The starting design is a nanobody (VHH) set against the cold shock-like protein CspD. Nothing here was measured experimentally: the structures and the effects on binding are all computed predictions.

Target sequence: MATGIVKWFNNAKGYGFVTPDDGDQDVFVHFSAIEMDGYRTLKEGQRVEFEVEQGPKGLHAQNLHAATPAM

Starting nanobody: QVQLVESGGGLVQPGGSLRLSCAASGFTVSDYFMTWVRQAPGKGPEWIATILPEGSLLYADSTKGRFTISRDNAKNTLYLQMTSLKPEDTALYYCARDDEETFLTGDYDYRGPGTQVTVSS

Folding the sequences together gives this model.
């Protein structure tokens, strides 16, 4: 489980990138990785939780959802 | 009609540099994920780098810091600048058109015939 911030997301094309809090490279996000509970869209700067998976062309996110507010 | 034609390959000494070009026609390079791939004899294809429509750059660990992907949208051309070349960089290098779905699966829509790079003393 990783946390980070949405760098950008193109809602029309359904992809973007997140910047992990502890990572040194951005992680690709396809819309199919976003949890379907009404949050298929992402906004720049939004905090998210996700799993990082090594794909054939680099890292991508899985099971991405909005981060719960922290204290 | 989609076409990709690579050039710039050749024989180079270890430590040398080359710049590969990929001229595209039938589509606009800045609308797609554009990718460089290499394949050495007896090995599977190895992803090298991708540039996305928004300008984001992704590099494989094996060549990170030595290879730079870029594009010239006015010329509809993709580039790979290679430096500090090593014998293990010897391969057929080709460019490929990609998108957000093929990026996840490792497939490509179109690819060129490739240009040979040989690094040897």
């Amino acid at each position: 489980m990783a946390t980070g911030i949405v760098k950008w997301f193109n809602n029309a094309k359904g992809y973007g990138f997140v910047t992990p809090d502890d990572g040194d490279q951005d992680v690709f996000v396809h819309f199919s990785a976003i949890e379907m509970d009404g949050y298929r869209t992402l906004k720049e700067g939004q905090r998210v939780e996700f799993e990082v998976e090594q794909g054939p062309k680099g890292l991508h996110a899985q099971n991405l959802h909005a981060a719960t507010p922290a204290m | 009609q989609v076409q990709l034609v690579e050039s710039g390959g050749g024989l180079v000494q270890p430590g040398g540099s080359l710049r590969l070009s990929c001229a595209a026609s039938g589509f606009t390079v800045s609308d797609y994920f554009m990718t460089w791939v290499r394949q050495a004899p007896g090995k599977g294809p190895e992803w090298i780098a991708t540039i996305l429509p928004e300008g984001s750059l992704l590099y494989a660990d094996s060549t990170k810091g030595r290879f730079t992907i870029s594009r010239d949208n006015a010329k509809n051309t993709l580039y790979l600048q290679m430096t500090s070349l090593k014998p293990e960089d010897t391969a057929l290098y080709y460019c490929a058109r990609d998108d957000e779905e093929t990026f996840l699966t490792g497939d490509y829509d179109y690819r060129g015939p490739g240009t040979q790079v040989t690094v040897s003393s």

Numbering runs sequentially along each chain, without an antibody scheme. The nanobody covers the aromatic face of the target's β-sheet, formed by Trp8, Tyr15, Phe17, Phe28, His30 and His60. It does so with Phe33 from CDR1, Leu52, Glu54 and Leu58 from CDR2, and Glu100, Phe103 and Leu104 from CDR3. A neighboring target loop presents Lys57, which forms a salt bridge with the binder's Asp98, hydrogen-bonds to the CDR3 backbone, and lies against the binder's Trp47, Phe103 and Tyr108. Each design is made from, and compared with, the best so far, called the baseline.

## Phe33 to Ala

In CDR1, Phe33 rests against the target's Tyr15 and Phe28. Swapping it for Ala is predicted to be damaging, and the variant has no reliable placement on the target. A methyl group probably cannot fill the space the ring occupies beside those aromatics.

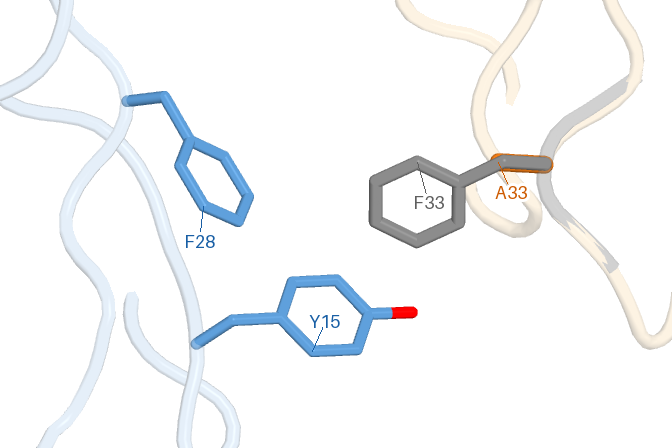
Phe33 to Ala is laid onto the earlier pose near target Tyr15 and Phe28, with the old side chain gray, the new one orange and target residues blue. Only one of the repeated predictions is pictured each time, with dashes for its possible hydrogen bonds; only those that persist from model to model count as bonds in the text.

## Thr28 to Gly

Thr28, also in CDR1, makes no consistent contact with the target. Gly here is predicted to be tolerated, with no real gain, so the baseline stays. The glycine does not engage the target either, which likely explains the indifference.

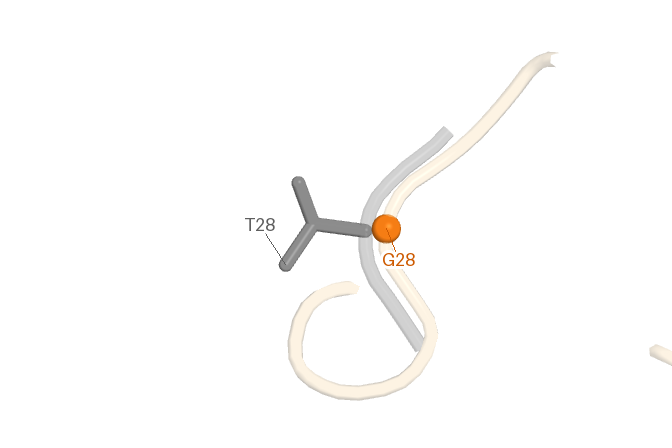
Thr28 to Gly is shown with no target residue close enough to draw.

## Phe33 to Gly and Leu104 to Ile

This design removes the ring that meets target Tyr15 and Phe28, and reshapes the CDR3 leucine lying against target Phe28, His30 and His60. Predicted binding is much weaker. No dependable pose emerges. Lost aromatic packing and the β-branch of Ile could both contribute, but their shares cannot be separated.

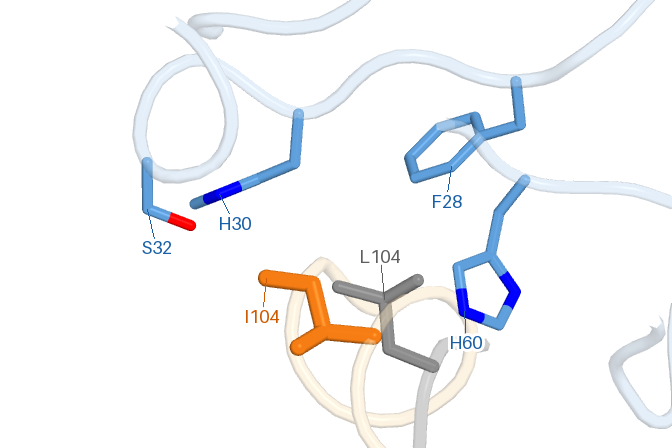
Leu104 to Ile appears with target Phe28, His30, Ser32 and His60.

## Thr105 to Ile

Thr105 in CDR3 only grazes the target's Pro56. The swap to Ile is disfavored by the calculation and leaves the binding mode uncertain. So slight a contact does not explain the loss; perhaps the loop's own shape depends on this residue.

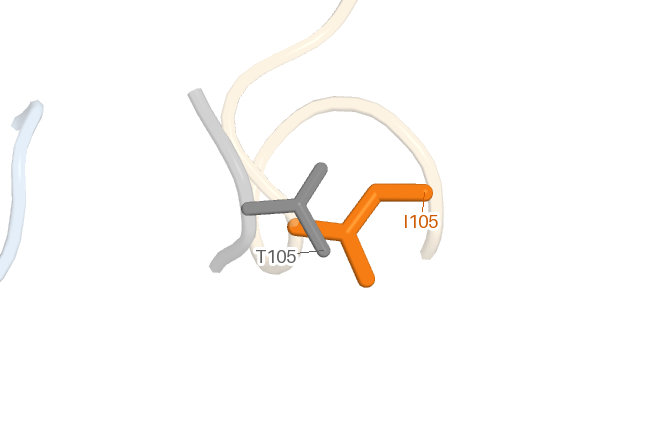
Thr105 to Ile is laid onto the earlier pose, with no target residue near enough to draw.

## Glu100 to Asn

The binder's Glu100 lies along target Tyr15 and His30. With the shorter, neutral Asn, the design comes out about level in the prediction and is not kept. Asn retains both contacts and hydrogen-bonds to the backbone of target Lys13, while binder Glu101 gains a hydrogen bond to target His30. These bonds may only repay the cost of displacing water.

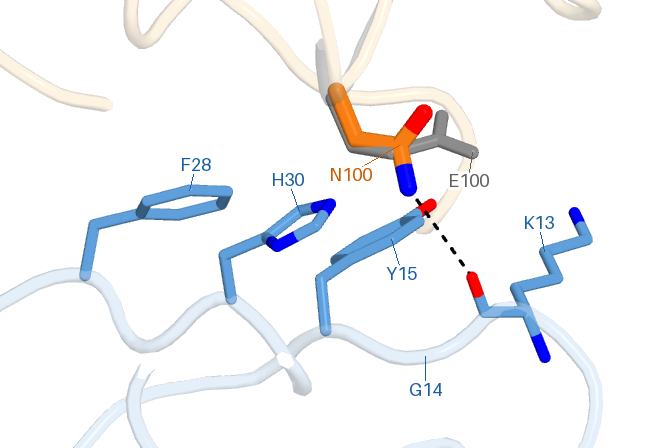
Glu100 to Asn is shown among target Lys13, Tyr15, Phe28 and His30.

## Leu58 to Met and Thr102 to Tyr

Leu58 in CDR2 sits on target Phe17, and Thr102 in CDR3 hydrogen-bonds through its backbone to target Lys57. Together the swaps are predicted to be advantageous, and both enter the baseline. Met58 keeps target Phe17 and also reaches Gly58 of the target, while Tyr102 preserves the backbone bond. The longer, flexible Met may fit better between sheet and loop, though neither swap can be credited alone.

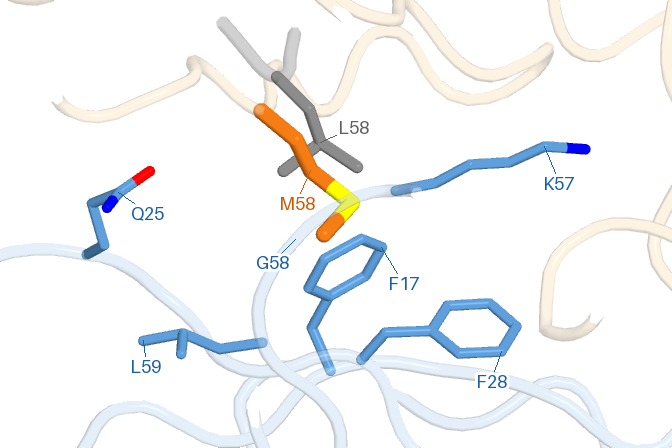
Leu58 to Met is drawn with target residues including Phe17, Phe28 and Gly58.

## Tyr108 to Asp

The ring of CDR3 Tyr108 leans on target Lys57. Replacing it with Asp is strongly disfavored by the calculation, and no trustworthy pose is found. Although an acid complements lysine's charge, binder Asp98 already does that job. The ring probably supplies a surface for the lysine's hydrocarbon chain, which Asp cannot.

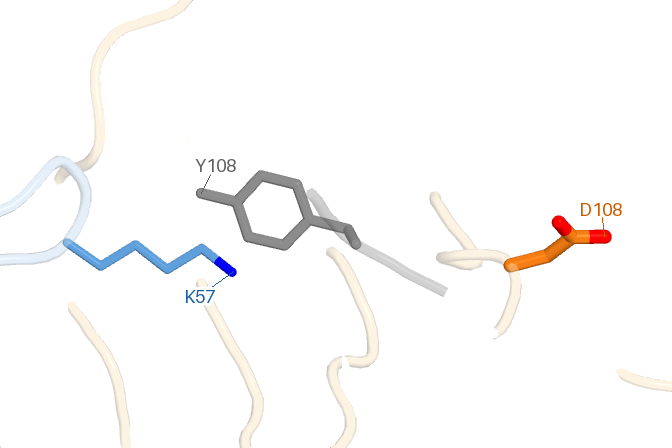
Tyr108 to Asp is laid onto the earlier pose beside target Lys57.

## Phe103 to Gly

Phe103 in CDR3 spans the target's Phe28 and Lys57. With Gly, predicted binding is weaker. The position now offers only a backbone hydrogen bond to target Lys57, and binder Tyr102 loses its own bond to that lysine. Binder Glu54 and Glu100 also leave target Trp8 and Tyr15, respectively, suggesting that the ring helps seat the wider interface.

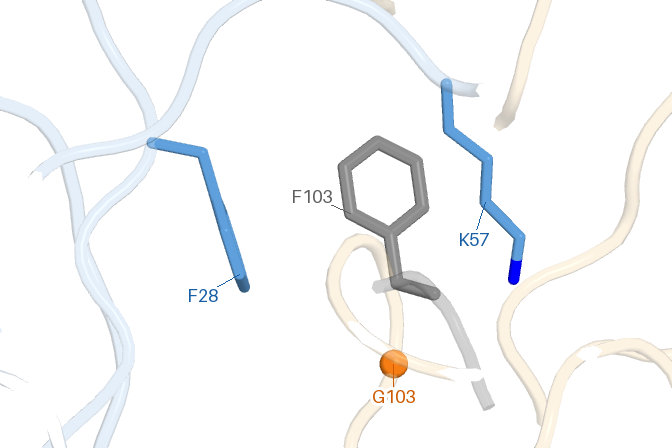
Phe103 to Gly appears beside target Phe28 and Lys57.

## Glu100 to Met and Tyr102 to Glu

In the current baseline, Glu100 touches target Tyr15, and the Tyr102 backbone bonds to target Lys57. This pair comes out behind in the prediction. Yet Met100 reaches target Tyr15, His30 and Phe31, and Glu102 keeps the backbone bond, so the contacts do not account for the result. Trading the ring at 102 for a charge is one possible cost.

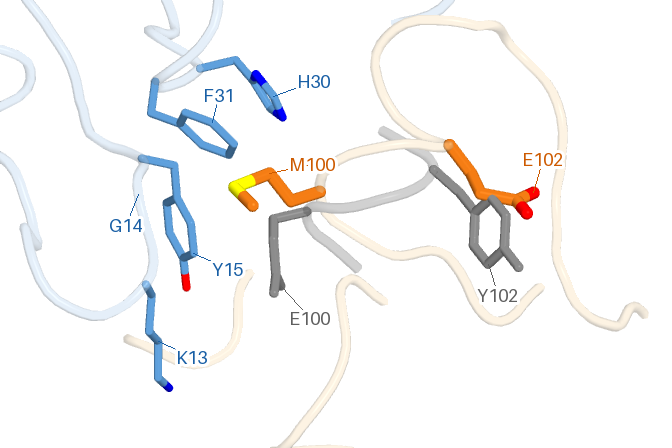
Glu100 to Met and Tyr102 to Glu are shown with target Lys13, Tyr15, His30 and Phe31.

## Met58 to Leu and Glu100 to Tyr

Binder Met58, against target Phe17 and Gly58, returns to Leu, while Glu100, against target Tyr15, becomes aromatic. The combination is computed to be unfavorable. Leu58 holds only target Phe17, and Tyr100 meets target Lys13 and Tyr15. The loss is consistent with Met's reach being useful, but Tyr100 could equally be responsible.

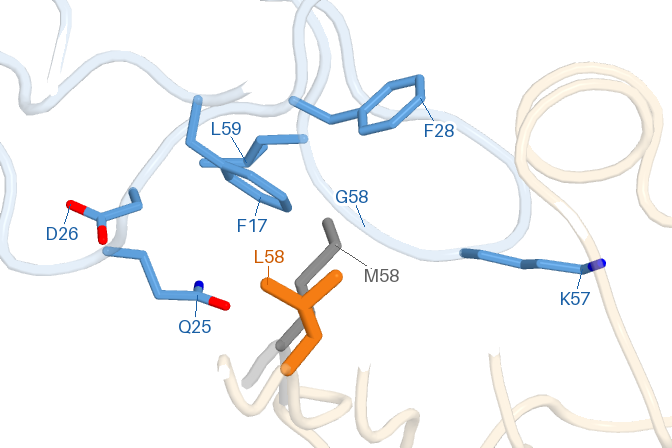
Met58 to Leu is drawn with target residues including Phe17, Phe28 and Gly58.

## Phe33 to Met and Ser56 to Val

Binder Phe33 contacts target Tyr15 and Phe28; Ser56 in CDR2 hydrogen-bonds to target Trp8 and touches Phe17. Predicted binding is weaker with the two swaps. Met33 keeps the same neighbors, and Val56 touches both target rings but has no hydroxyl for the bond. Elsewhere, binder Glu54 bonds to target Asn10 and binder Glu100 meets target His30, while framework Trp47 loses target Gly58. Either the missing ring or the missing hydroxyl could be the cause.

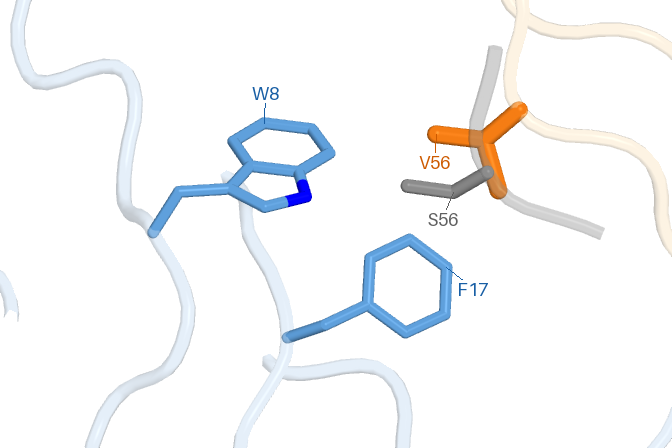
Ser56 to Val appears with target Trp8 and Phe17.

## Glu100 to Arg and Leu104 to Tyr

Both CDR3 side chains grow here: Glu100 beside target Tyr15, and Leu104 among target Phe28, His30 and His60. The design falls far behind in the prediction and cannot be placed with confidence. Arg may be repelled by target Lys13, or Tyr may crowd its site, but neither effect is isolated.

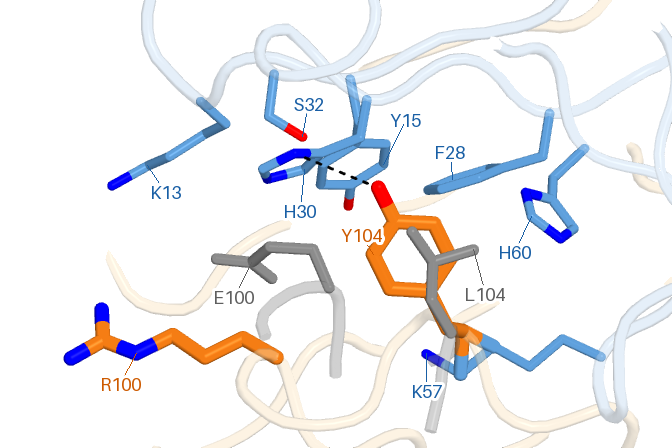
Leu104 to Tyr and Glu100 to Arg are shown with target residues including Lys13, Tyr15, Phe28, His30 and His60.

## Tyr59 to Val

Tyr59 in CDR2 makes a backbone hydrogen bond to target Gln25. Val is computed to be roughly neutral and is not carried forward. It only brushes that glutamine, while binder Glu100 picks up target His30. Neither the ring nor this peripheral bond seems to matter much.

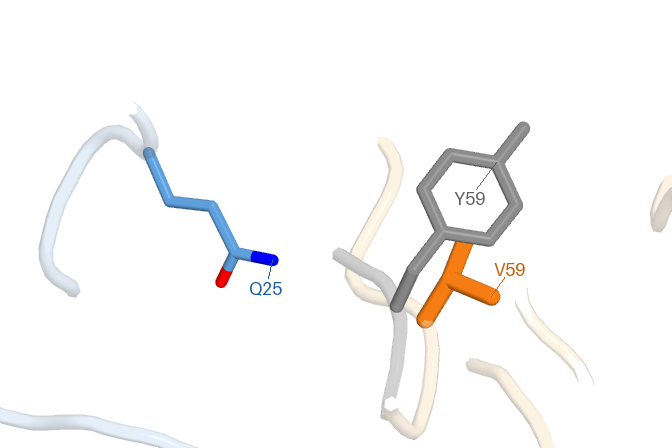
Tyr59 to Val is drawn next to target Gln25.

## Phe33 to Met

Now the binder ring against target Tyr15 and Phe28 is swapped for Met with Ser56 left intact. The calculation disfavors it. Met touches both target residues, and the binder's Glu100 backbone even gains a bond to target His30. Since Ala also loses here, the site appears to prefer a broad, rigid ring. This swap could by itself explain the earlier loss alongside Val56.

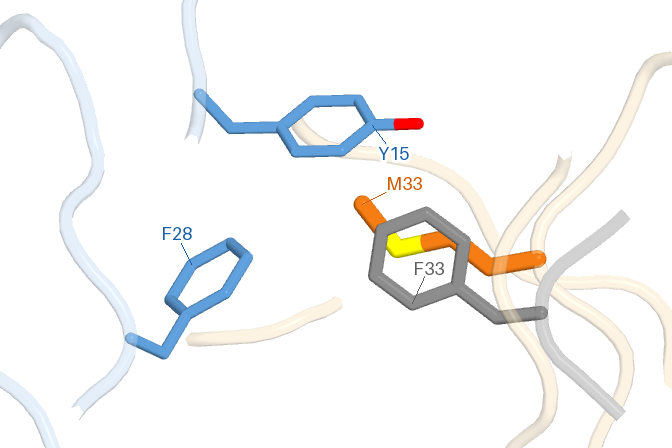
Phe33 to Met appears against target Tyr15 and Phe28.

## Gly106 to Ala

Gly106 in CDR3 makes only glancing contact with target Pro56 and Lys57. With Ala, predicted binding is much stronger, and this becomes the baseline. Ala itself hardly touches the target either, but the contacts around it reorganize. Binder Leu104 withdraws from target Phe28 and His60, and binder Phe103 trades target Lys57 for His30 and His60. Binder Tyr102 now lies against target Phe28 and Lys57 and bonds to the backbone of target Leu59. The binder's Glu100 and Glu101 meet target His30, and its Leu52 reaches target Phe28. Ala restricts the backbone more than Gly, so it plausibly steers CDR3 into a better-fitting shape.

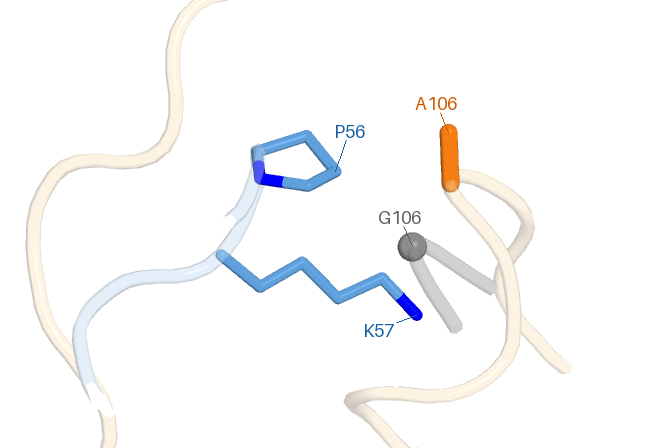
Gly106 to Ala is shown near target Pro56 and Lys57.

## Tyr102 to Asn

In this baseline, binder Tyr102 engages target Phe28, Lys57 and the Leu59 backbone. Swapping it for Asn is predicted to be damaging. Of those contacts, only the backbone bond to target Lys57 survives. Binder Phe103 leaves the target histidines and returns to that lysine, binder Glu101 loses target His30, and the binder's Leu104 and Met58 settle on target Phe28. This partial reversal suggests that the tyrosine supports the new CDR3 arrangement.

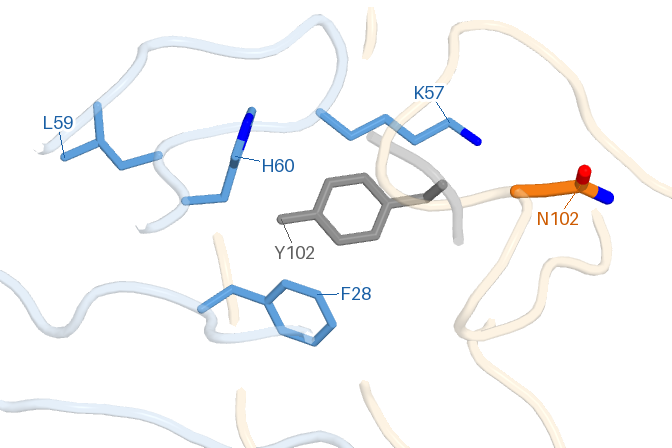
Tyr102 to Asn is drawn with target Phe28, Lys57, Leu59 and His60.

## The final design

The best design carries Leu58 to Met, Thr102 to Tyr and Gly106 to Ala. It comes out far ahead of the start in the prediction, although confidence in its modelled interface is only moderate.

Final nanobody: QVQLVESGGGLVQPGGSLRLSCAASGFTVSDYFMTWVRQAPGKGPEWIATILPEGSLMYADSTKGRFTISRDNAKNTLYLQMTSLKPEDTALYYCARDDEEYFLTADYDYRGPGTQVTVSS

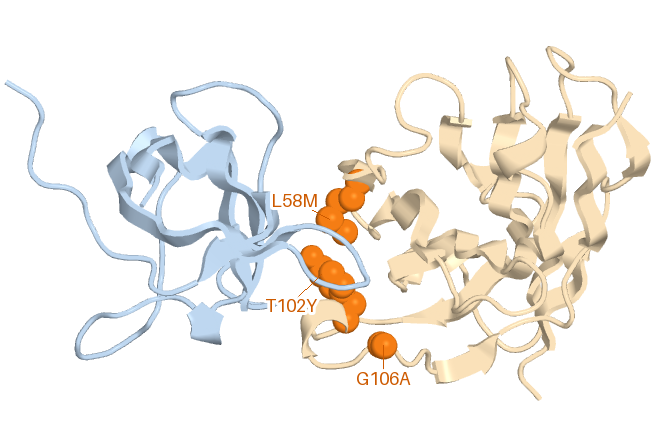
The whole final complex shows the target in pale blue, the binder in pale orange, and the side chains that differ from the start as orange spheres.

## What CspD wants from a binder

The predictions favor meeting the target's aromatic face with rings: Phe at binder position 33 against target Tyr15 and Phe28, Tyr at 102 between target Phe28 and Lys57, and Phe at 103 against target Phe28 and the histidines. They also favor Tyr at 108 against target Lys57, which binder Asp98 and Trp47 contact as well, though these two were never varied. Ala is clearly preferred to Gly at 106, apparently for the loop shape it encourages. Met at 58 suits target Phe17, but its benefit is never isolated.

The calculations argue against replacing those binder rings with smaller or more flexible side chains, against Ile at 105, and against combining Arg100 with Tyr104. The single swaps at binder positions 28, 59 and 100 change little, and extra contacts alone do not ensure stronger predicted binding. What the predictions reward is well-fitted aromatic packing and a CDR3 shaped to deliver it.